# Design review: an antibody Fv against a Bathyarchaeota DUF3227 protein

Target, a DUF3227 domain-containing protein from unclassified Candidatus Bathyarchaeota: MFIQKSFEVGMVTQKMETFKKALIEAVDEGLLMLGENGRDVVYFRLKQSYALQKEDISGHPEIFVECLRSIFGSGAEVIERAVIKCLYSKLGIEFNAKKGFGFLEYLKEARKAFEEKAN

Starting heavy and light variable domains: VH: QVQLVQSGAEVKKPGASVKVSCRASGYTFTDYRSHWVRQAPGQGLEWMGWSNPSNGKTNYTQKFQGRVTLTTDTSINTAYMELSRLRPDDTAVYYCAREDSSELFGYEFGPWGQGTLVTVSS VL: QSVLTQPPSASGSPGQSVTISCTGTSNFGESILYVSWYQHHPGKAPKLMIYEVDILASGVPDRFSGSKSGNTASLTVSGLQAEDEADYYCNSYAGGGRIVFGGGTKLTVL

Predicted structure:
């Protein structure tokens, strides 16, 4: 069995950069449910306690989730869902809630759906 | 070709330190974290830590905190692992590995160095 | 001890299928999404087989596959061949920017 040519070569560079930008925008907009000061506290905690700059969240979404859950406990789920819905909207993909899916599972789904999207 | 070439085998006495080098070629060294993994005889793979050559940041497993130091020299594309206060049970093959640039969920390793045997005995 | 638990051994006859499990602790959560599998023949560097639970690494035959259910990831080797005899390790993200390997499974081809 041979592996067909990967579809991600050229698309990975352009589409992945577009995806990562959309994710950062969705994080910023989703965090605004906390108000500007609340959002800035989250970014401060990421930088101080997790050594993660806002611009680098897209490379380490698991650290972003850890930080949110450390601050808000179970309340982090509300923020996570807001970010995910915003991301899906920015990417032009349909959001459908799925049993057992957390933030990172929706993020993986969104990446797949966006990579398969023709435009 | 993308490759990692490690320094040669070392024999050390208990209480000494060892510094293993890992020279990278075929890729932009500062774009990828370097990881260190060891395997003692008859044991499994044990993750030790990573270093990020772009900003000098490191992360170590708690077991090695205080004994391991991971550094990089970007002028020669080389990562270093130094382990101090060596004990006989630090005898192992030490591997460096590049964190693959799998885009969003990148915690896979490749390529790996060839391994460096460090023997700690009286 | 290890956050990822693997059986110490597995075996099968040529042509059969073998499944190796990798089970995280109860708080493993979405770290399961980061599970990768490595094949390790003595004297060689480990080789990536599967990443992100179920994505086949480049150059790996498709008789290797990955899956997950709950806190358990699984590596399945179908059409077992003699060269598949090796140690197999899972690894994953373990919180705090850290990584963990499972204890390893020695696969024997009978």
């Amino acid at each position: 069995m041979f592996i067909q040519k990967s579809f991600e070569v050229g698309m990975v560079t352009q589409k992945m950069e577009t995806f990562k930008k959309a994710l950062i925008e969705a994080v910023d907009e989703g965090l605004l449910m906390l108000g500007e000061n609340g959002r800035d506290v989250v970014y401060f905690r990421l930088k101080q306690s997790y050594a993660l700059q806002k611009e680098d969240i897209s490379g380490h979404p698991e650290i972003f989730v850890e930080c949110l859950r450390s601050i808000f406990g179970s309340g982090a789920e509300v923020i996570e869902r807001a970010v995910i819905k915003c991301l899906y909207s920015k990417l032009g993909i349909e959001f459908n809630a799925k049993k057992g899916f957390g933030f990172l599972e929706y993020l993986k789904e969104a990446r797949k759906a966006f990579e398969e999207k023709a435009n | 070709q993308v490759q990692l070439v490690q320094s040669g085998a070392e024999v050390k006495k208990p209480g000494a330190s060892v510094k293993v080098s890992c020279r990278a070629s075929g890729y932009t060294f500062t774009d990828y974290r370097s990881h260190w993994v060891r395997q003692a005889p008859g044991q499994g793979l044990e993750w030790m830590g990573w270093s990020n050559p772009s900003n000098g940041k490191t992360n170590y497993t708690q077991k090695f905190q205080g004994r391991v130091t991971l550094t990089t020299d970007t002028s020669i594309n080389t990562a270093y692992m130094e382990l101090s206060r060596l004990r006989p049970d630090d005898t192992a093959v030490y591997y460096c590995a590049r964190e693959d640039s799998s885009e969003l969920f990148g915690y896979e390793f490749g390529p790996w160095g060839q391994g460096t045997l460090v023997t700690v005995s009286s | 001890q290890s956050v990822l638990t693997q059986p110490p051994s597995a075996s099968g006859s040529p042509g059969q299928s073998v499944t190796i499990s990798c089970t995280g602790t109860s708080n493993f959560g979405e770290s399961i999404l980061y599970v990768s599998w490595y094949q390790h023949h003595p004297g060689k560097a480990p080789k990536l087989m599967i990443y992100e639970v179920d994505i086949l690494a480049s150059g790996v035959p498709d008789r290797f596959s990955g899956s997950k259910s709950g806190n358990t990831a699984s590596l399945t080797v179908s059409g077992l061949q003699a060269e598949d005899e090796a140690d197999y390790y899972c690894n994953s993200y373990a919180g705090g920017g850290r990584i963990v390997f499972g204890g390893g499974t020695k696969l024997t081809v009978l």

The site was mostly helical. The target's Phe19, Leu104 and Leu107 offered nonpolar surface, bordered by acidic Glu62 and Glu66 and basic Arg69, Lys108 and Arg111, with loop residues Ala51 and His60 also involved. Numbering runs sequentially along each chain, without an antibody numbering scheme. However plausible, all structures and binding effects here were computed, not measured.

## 1. Heavy 103 and 107, light 30

This design changed heavy glutamate 103 and tyrosine 107 to alanine, and light glutamate 30 to glycine. Glu103 had grazed the target, Tyr107 had hydrogen-bonded to target Glu62, and Glu30 had bound target Arg69 and the backbone of residues 102–105.

The changes were predicted to weaken binding greatly. No reliable pose emerged, plausibly because polar anchors had been removed.

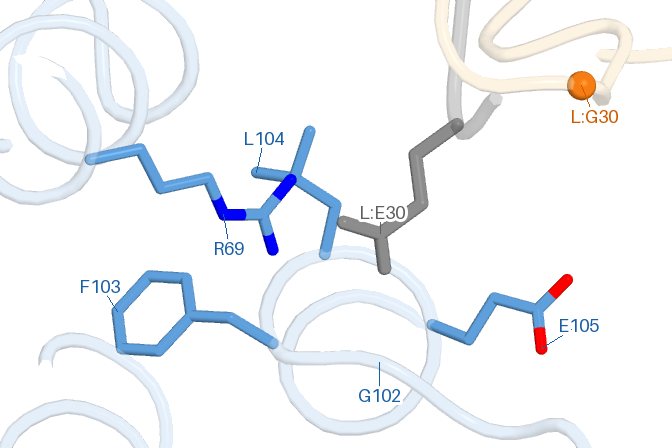
Light glutamate 30 to glycine, overlaid on the earlier pose, with the old side chain gray, the new residue orange and target Arg69 and Gly102–Glu105 blue. These views use one predicted model apiece and draw its polar contacts as dashes; a bond that most other predictions lack is treated as absent in the text.

## 2. Heavy 102

Heavy serine 102, which had no stable target contact, was changed to aspartate.

The variant was expected to associate less readily than the current lead, still the starting design. Its pose was uncertain, and no contact explained the loss.

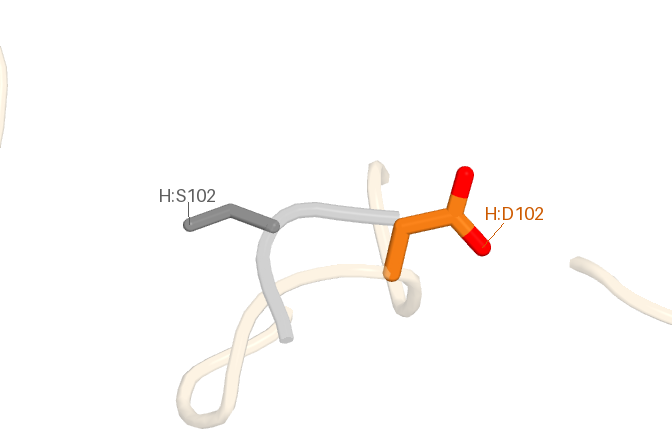
Heavy serine 102 to aspartate, overlaid on the earlier pose, with no target residue near enough to draw.

## 3. Heavy 104, 105 and 107

Heavy leucine 104 went to valine, phenylalanine 105 to leucine and tyrosine 107 to phenylalanine. The first two had covered target Phe19, Leu107, Lys108 and Arg111, while the tyrosine bonded to Glu62.

The predicted consequence was much weaker binding, without a dependable pose. These conservative changes together removed nonpolar bulk and a hydroxyl, either of which may have mattered.

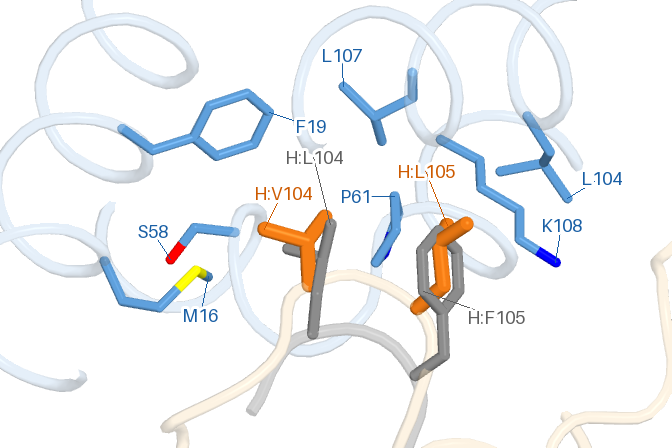
Heavy leucine 104 to valine and phenylalanine 105 to leucine, with target Phe19, Pro61, Leu107 and Lys108.

## 4. Light 34

Light tyrosine 34, which had rested against and hydrogen-bonded to target Glu62, became isoleucine.

This greatly improved predicted binding, and the design became the current lead. Isoleucine still touched Glu62, and the Fv shifted: heavy Ser101 and Glu103 gained backbone hydrogen bonds to target Lys20, and light Tyr51 reached target Lys5. Removing the ring probably allowed a better overall seating, worth more than the lost bond.

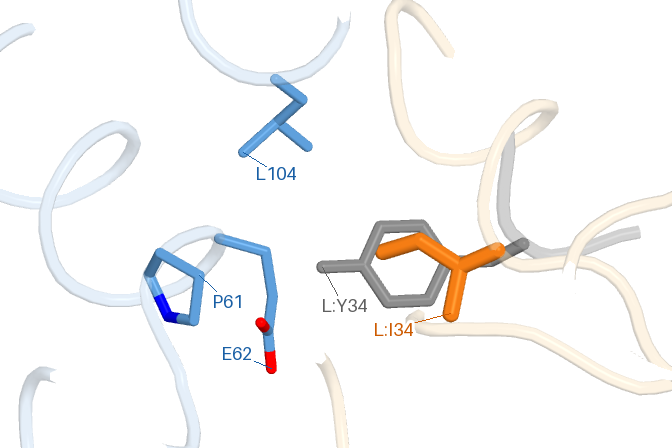
Light tyrosine 34 to isoleucine, with target Pro61, Glu62 and Leu104.

## 5. Heavy 104, light 34 and 93

Heavy leucine 104 became phenylalanine, light isoleucine 34 valine and light tyrosine 93 methionine. The leucine had touched target Phe19 and Leu107, both light residues had touched Glu62, and the tyrosine had also bonded to Glu66.

Modelled association fell far below the current lead's, and no pose was trustworthy. A crowded ring at heavy 104 or the missing hydroxyl could have contributed.

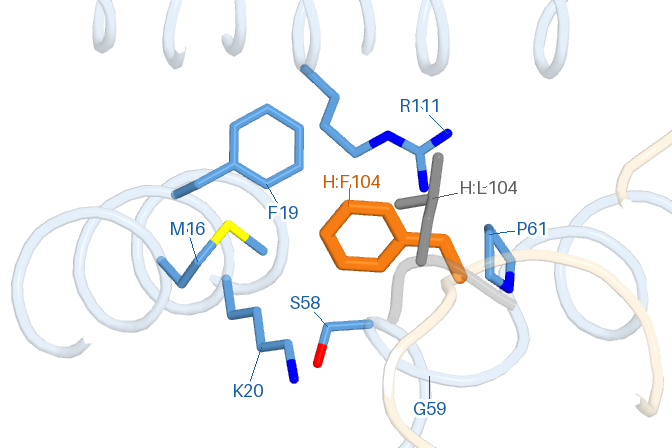
Heavy leucine 104 to phenylalanine, with target Met16, Phe19, Pro61 and Arg111.

## 6. Light 96

Light glycine 96, whose backbone hydrogen-bonded to target Glu66, was changed to arginine.

The computed result was sharply weakened binding. The backbone bond survived, but arginine added no salt bridge. The Fv shifted, and despite gains elsewhere, light Glu30 lost much of its hold on target Gly102–Leu104. That displacement may have been the cost in this background.

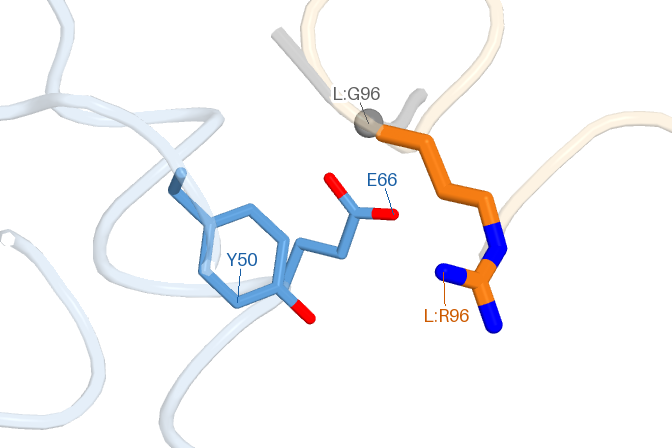
Light glycine 96 to arginine, with target Tyr50 and Glu66.

## 7. Heavy 57 and 102, light 55

Heavy lysine 57 went to asparagine, heavy serine 102 to aspartate and light isoleucine 55 to arginine. The lysine had touched target Ala51, the serine had skimmed Met16 and Lys20, and the isoleucine had no lasting contact.

The combination improved predicted binding and became the current lead. The heavy replacements kept similar contacts. In a shifted pose, light Arg55 formed a salt bridge with target Glu115, although it lay near the like charges of Lys108 and Arg111. The bridge may have helped, but no change was isolated here, and the aspartate alone had been unfavorable in design 2.

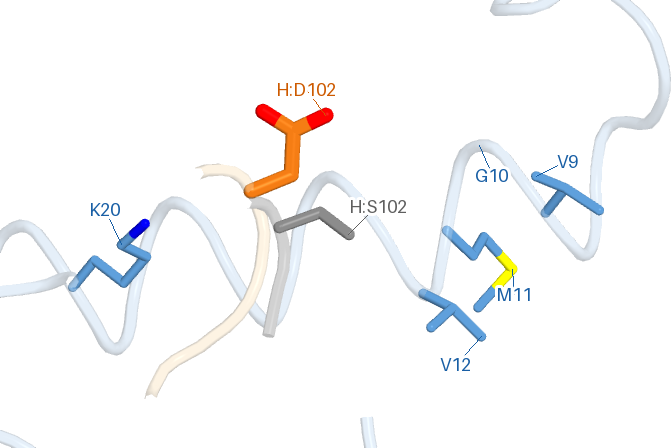
Heavy serine 102 to aspartate, with target Val9–Val12 and Lys20.

## 8. Light 53

Light valine 53, which lay against target Lys108, became asparagine.

This variant was predicted to associate less readily than the current lead. Asparagine found no stable partner, the pose moved, and light Ile32 left target Glu105. Valine's nonpolar surface probably suited the lysine's hydrocarbon stem better.

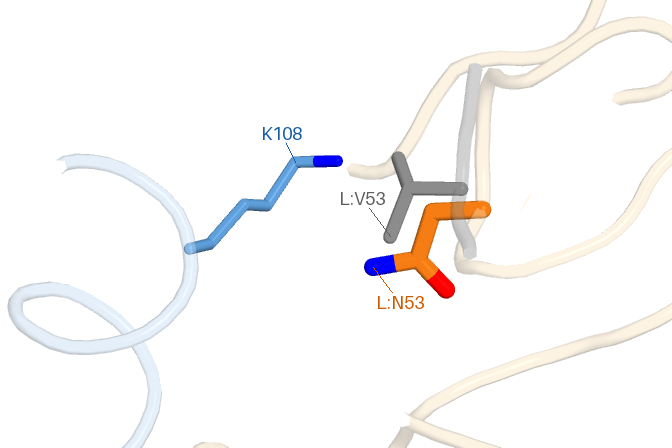
Light valine 53 to asparagine, with target Lys108.

## 9. Light 96

Light glycine 96 to arginine was tried on the newer lead, where glycine's backbone still bonded to target Glu66.

The modelled consequence was essentially preserved binding, and the change was not kept. The backbone bond persisted while contacts elsewhere were traded. Unlike in design 6, light Glu30 kept its hold, suggesting that arginine's cost depended on the surrounding pose.

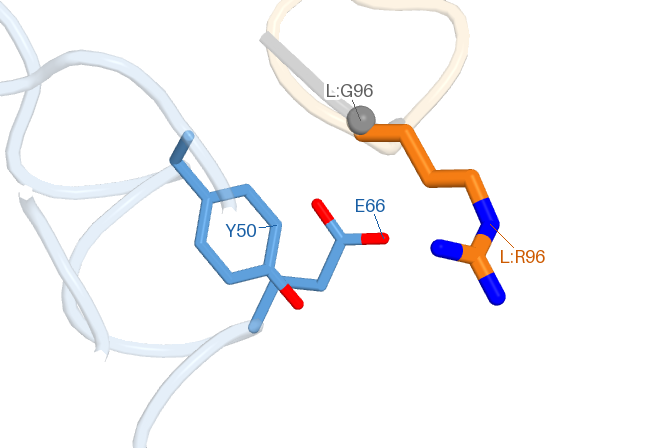
Light glycine 96 to arginine, beside target Tyr50 and Glu66.

## 10. Heavy 33 and 104, light 54

Heavy arginine 33 became lysine, heavy leucine 104 tyrosine and light aspartate 54 threonine. The arginine had brushed target Ala51, Leu52 and His60, the leucine had contacted Phe19, Leu107 and Arg111, and the aspartate had paired with Lys108.

The changes were predicted to weaken binding severely, and the pose was unresolved. An oversized ring at heavy 104 and the lost charge pair were both suspects.

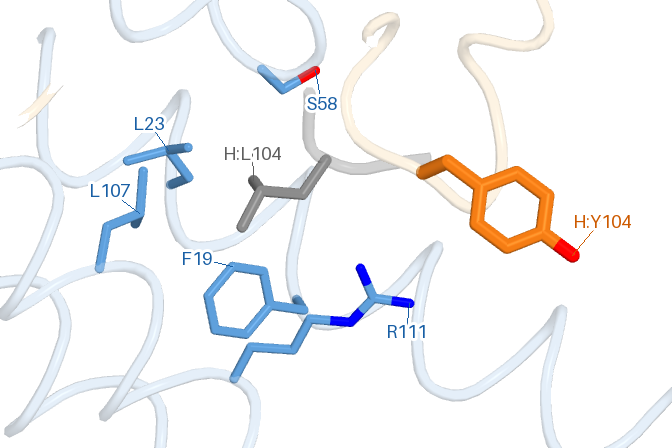
Heavy leucine 104 to tyrosine, overlaid on the earlier pose, with target Phe19, Leu23, Leu107 and Arg111.

## 11. Heavy 33 and 57, light 55

Heavy arginine 33 went to phenylalanine, heavy asparagine 57 to leucine and light arginine 55 to serine. The heavy residues had sat by target Ala51, the arginine only loosely, while light Arg55 had paired with target Glu115.

The variant was expected to associate more readily and became the current lead. Heavy Phe33 settled against target Leu52 and Asp56, and heavy Leu57 against Lys47, Ala51 and Gln53. Heavy Asn52 and Asn55 gained hydrogen bonds to target Asp56 and Gln53, respectively. Light Ser55 made no stable contact. Fuller packing and relief from charge repulsion probably outweighed the lost bridge, though their shares were unknown.

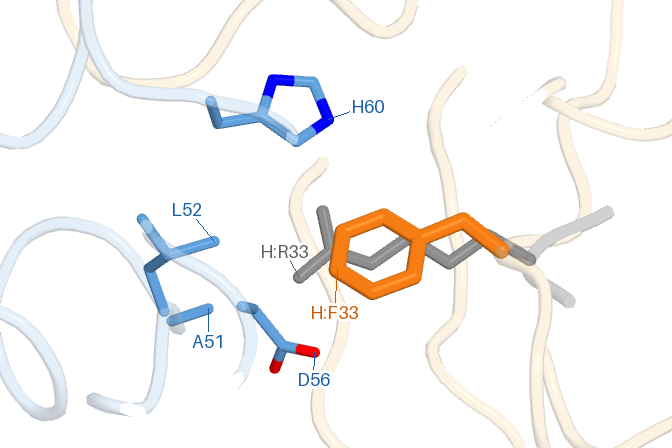
Heavy arginine 33 to phenylalanine, with target Ala51, Leu52, Asp56 and His60.

## 12. Heavy 101, 106 and 107

Heavy serine 101 became glycine, and heavy glycine 106 and tyrosine 107 both became glutamate. They had hydrogen-bonded to target Lys20, Gly59 and Glu62, respectively, the first two through backbone.

The predicted consequence was far weaker binding. Heavy Gly101 kept its bond and Glu106 made new contacts, but both glutamates sat near target Glu62. Repulsion was a likely cause, alongside reduced packing by heavy Leu104 and Phe105.

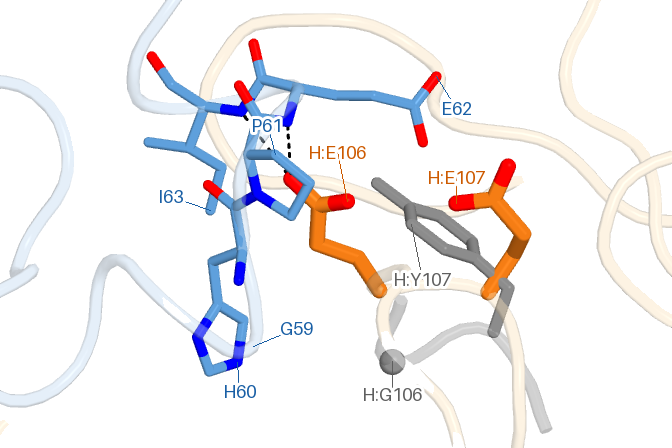
Heavy glycine 106 and tyrosine 107 to glutamate, with target Gly59–Ile63.

## 13. Heavy 52

Heavy asparagine 52, hydrogen-bonded to target Asp56, was changed to lysine.

This had no appreciable effect on predicted binding and was not retained. Lysine formed a salt bridge with Asp56, but heavy Phe33 lost target Leu52 and heavy Leu104 lost target Pro61. Lost packing may have cancelled any electrostatic gain.

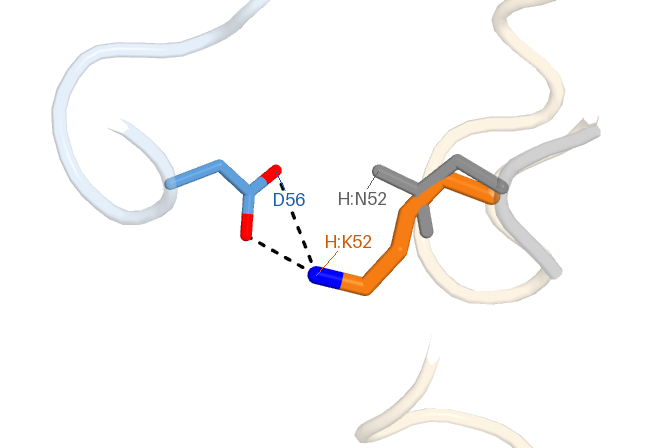
Heavy asparagine 52 to lysine, with target Asp56.

## 14. Heavy 32, 99 and 107

Heavy tyrosine 32 went to histidine, glutamate 99 to asparagine and tyrosine 107 to serine. The first had no stable contact, while the others had leaned on and hydrogen-bonded to target His60 and Glu62, respectively.

Computed association was much poorer than the current lead's. Heavy His32 remained unengaged, and Asn99 and Ser107 only grazed their partners, probably being too short to preserve the bonds.

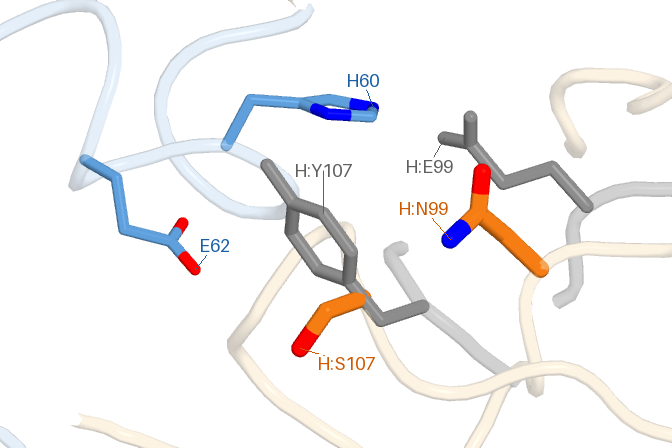
Heavy glutamate 99 to asparagine and tyrosine 107 to serine, with target His60 and Glu62.

## 15. Heavy 52 and 104, light 33

Heavy asparagine 52 became serine, heavy leucine 104 asparagine and light leucine 33 phenylalanine. The asparagine had bonded to target Asp56. The heavy leucine had nestled among target Met16, Phe19, Pro61, Leu107 and Arg111, and the light leucine against target Leu104 and Glu105.

The modelled result was greatly weakened binding. Heavy Ser52 and light Phe33 lost stable contact, heavy Asn104 scarcely reached the target, and light Glu30 lost its bridge to target Arg69. A polar amide probably suited the nonpolar patch poorly, though it was not tested alone.

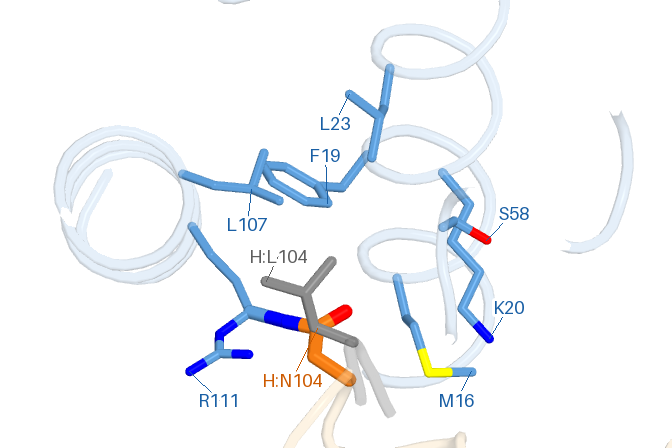
Heavy leucine 104 to asparagine, with target Met16, Phe19, Leu107 and Arg111.

## 16. Heavy 33 and 107, light 52

Heavy phenylalanine 33 went to tyrosine, heavy tyrosine 107 to arginine and light glutamate 52 to isoleucine. They had contacted target Leu52 and Asp56, Glu62, and Arg111, respectively, the last through a salt bridge.

These changes were predicted to weaken binding greatly. Heavy Tyr33 bonded to target Asp56, heavy Arg107 paired with Glu62, and light Ile52 touched Lys108. The new bonds apparently could not replace the lost packing on target Leu52 and Glu62 and the bridge to Arg111.

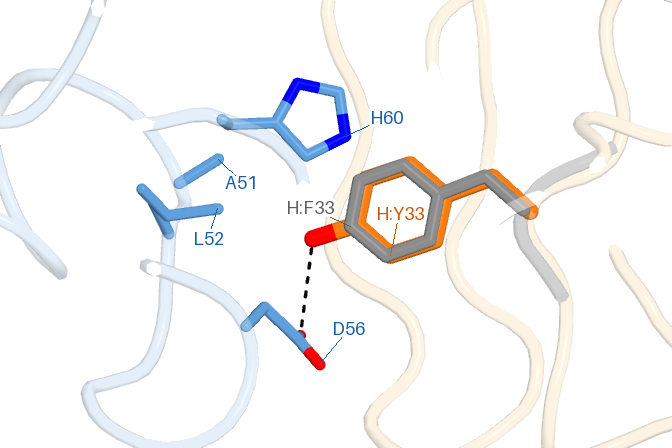
Heavy phenylalanine 33 to tyrosine, with target Ala51, Leu52, Asp56 and His60.

## 17. Heavy 57 and 106, light 93

Heavy leucine 57 became proline, heavy glycine 106 tyrosine and light tyrosine 93 phenylalanine. The leucine had spanned target Lys47, Ala51 and Gln53, the glycine had bonded to Gly59, and the tyrosine had covered Glu62 and Ile63 while bonding to Glu66.

The variant was expected to associate far less readily. Heavy Pro57 retained only target Ala51, and light Phe93 only Glu62. Heavy Tyr106 touched target His60 but lacked the backbone bond. Any of these losses could have contributed.

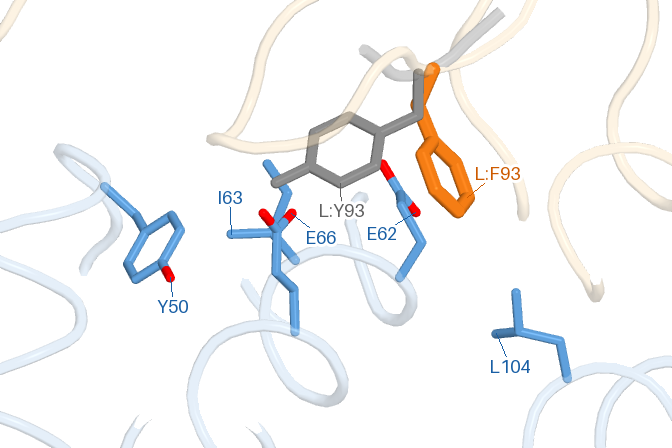
Light tyrosine 93 to phenylalanine, with target Glu62, Ile63 and Glu66.

## The resulting Fv

Design 11 was best overall, with a confidently modelled interface and far stronger predicted binding than the start. It carried heavy Phe33, Leu57 and Asp102, and light Ile34 and Ser55.

Its sequences: VH: QVQLVQSGAEVKKPGASVKVSCRASGYTFTDYFSHWVRQAPGQGLEWMGWSNPSNGLTNYTQKFQGRVTLTTDTSINTAYMELSRLRPDDTAVYYCAREDSDELFGYEFGPWGQGTLVTVSS VL: QSVLTQPPSASGSPGQSVTISCTGTSNFGESILIVSWYQHHPGKAPKLMIYEVDSLASGVPDRFSGSKSGNTASLTVSGLQAEDEADYYCNSYAGGGRIVFGGGTKLTVL

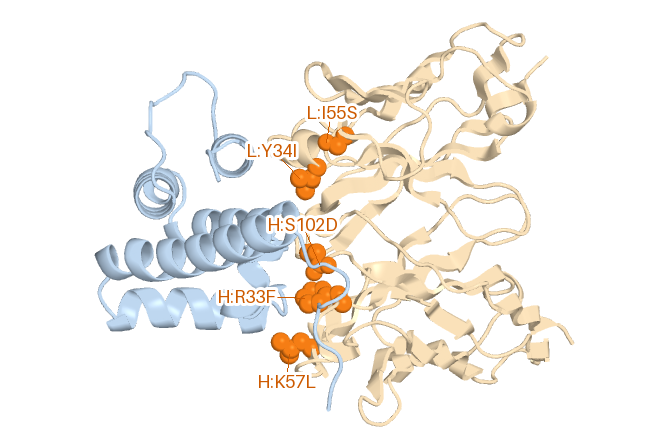
The final complex, with the target pale blue, the Fv pale orange and side chains differing from the start as orange spheres.

## What the target wants

The predictions favored nonpolar packing bordered by well-placed hydrogen bonds. Heavy Leu104 covered the patch around target Phe19 and Leu107, with heavy Phe105 alongside. Heavy Phe33 and Leu57 extended coverage over the target's Ala51–Gln53 loop. Light 34 favored isoleucine over tyrosine, and light 53 valine over asparagine.

The favored polar anchors were tyrosines at heavy 107 and light 93 for target Glu62 and Glu66, and glutamates at heavy 99, light 30 and light 52 for target His60, Arg69 and Arg111. Glycine at heavy 106 offered a backbone bond to target Gly59.

The predictions argued against placing acids beside target Glu62 or trading packing for a salt bridge. Every design replacing heavy Leu104, heavy Tyr107 or light Tyr93 fared much worse, but always with accompanying changes, so those preferences remained inferences.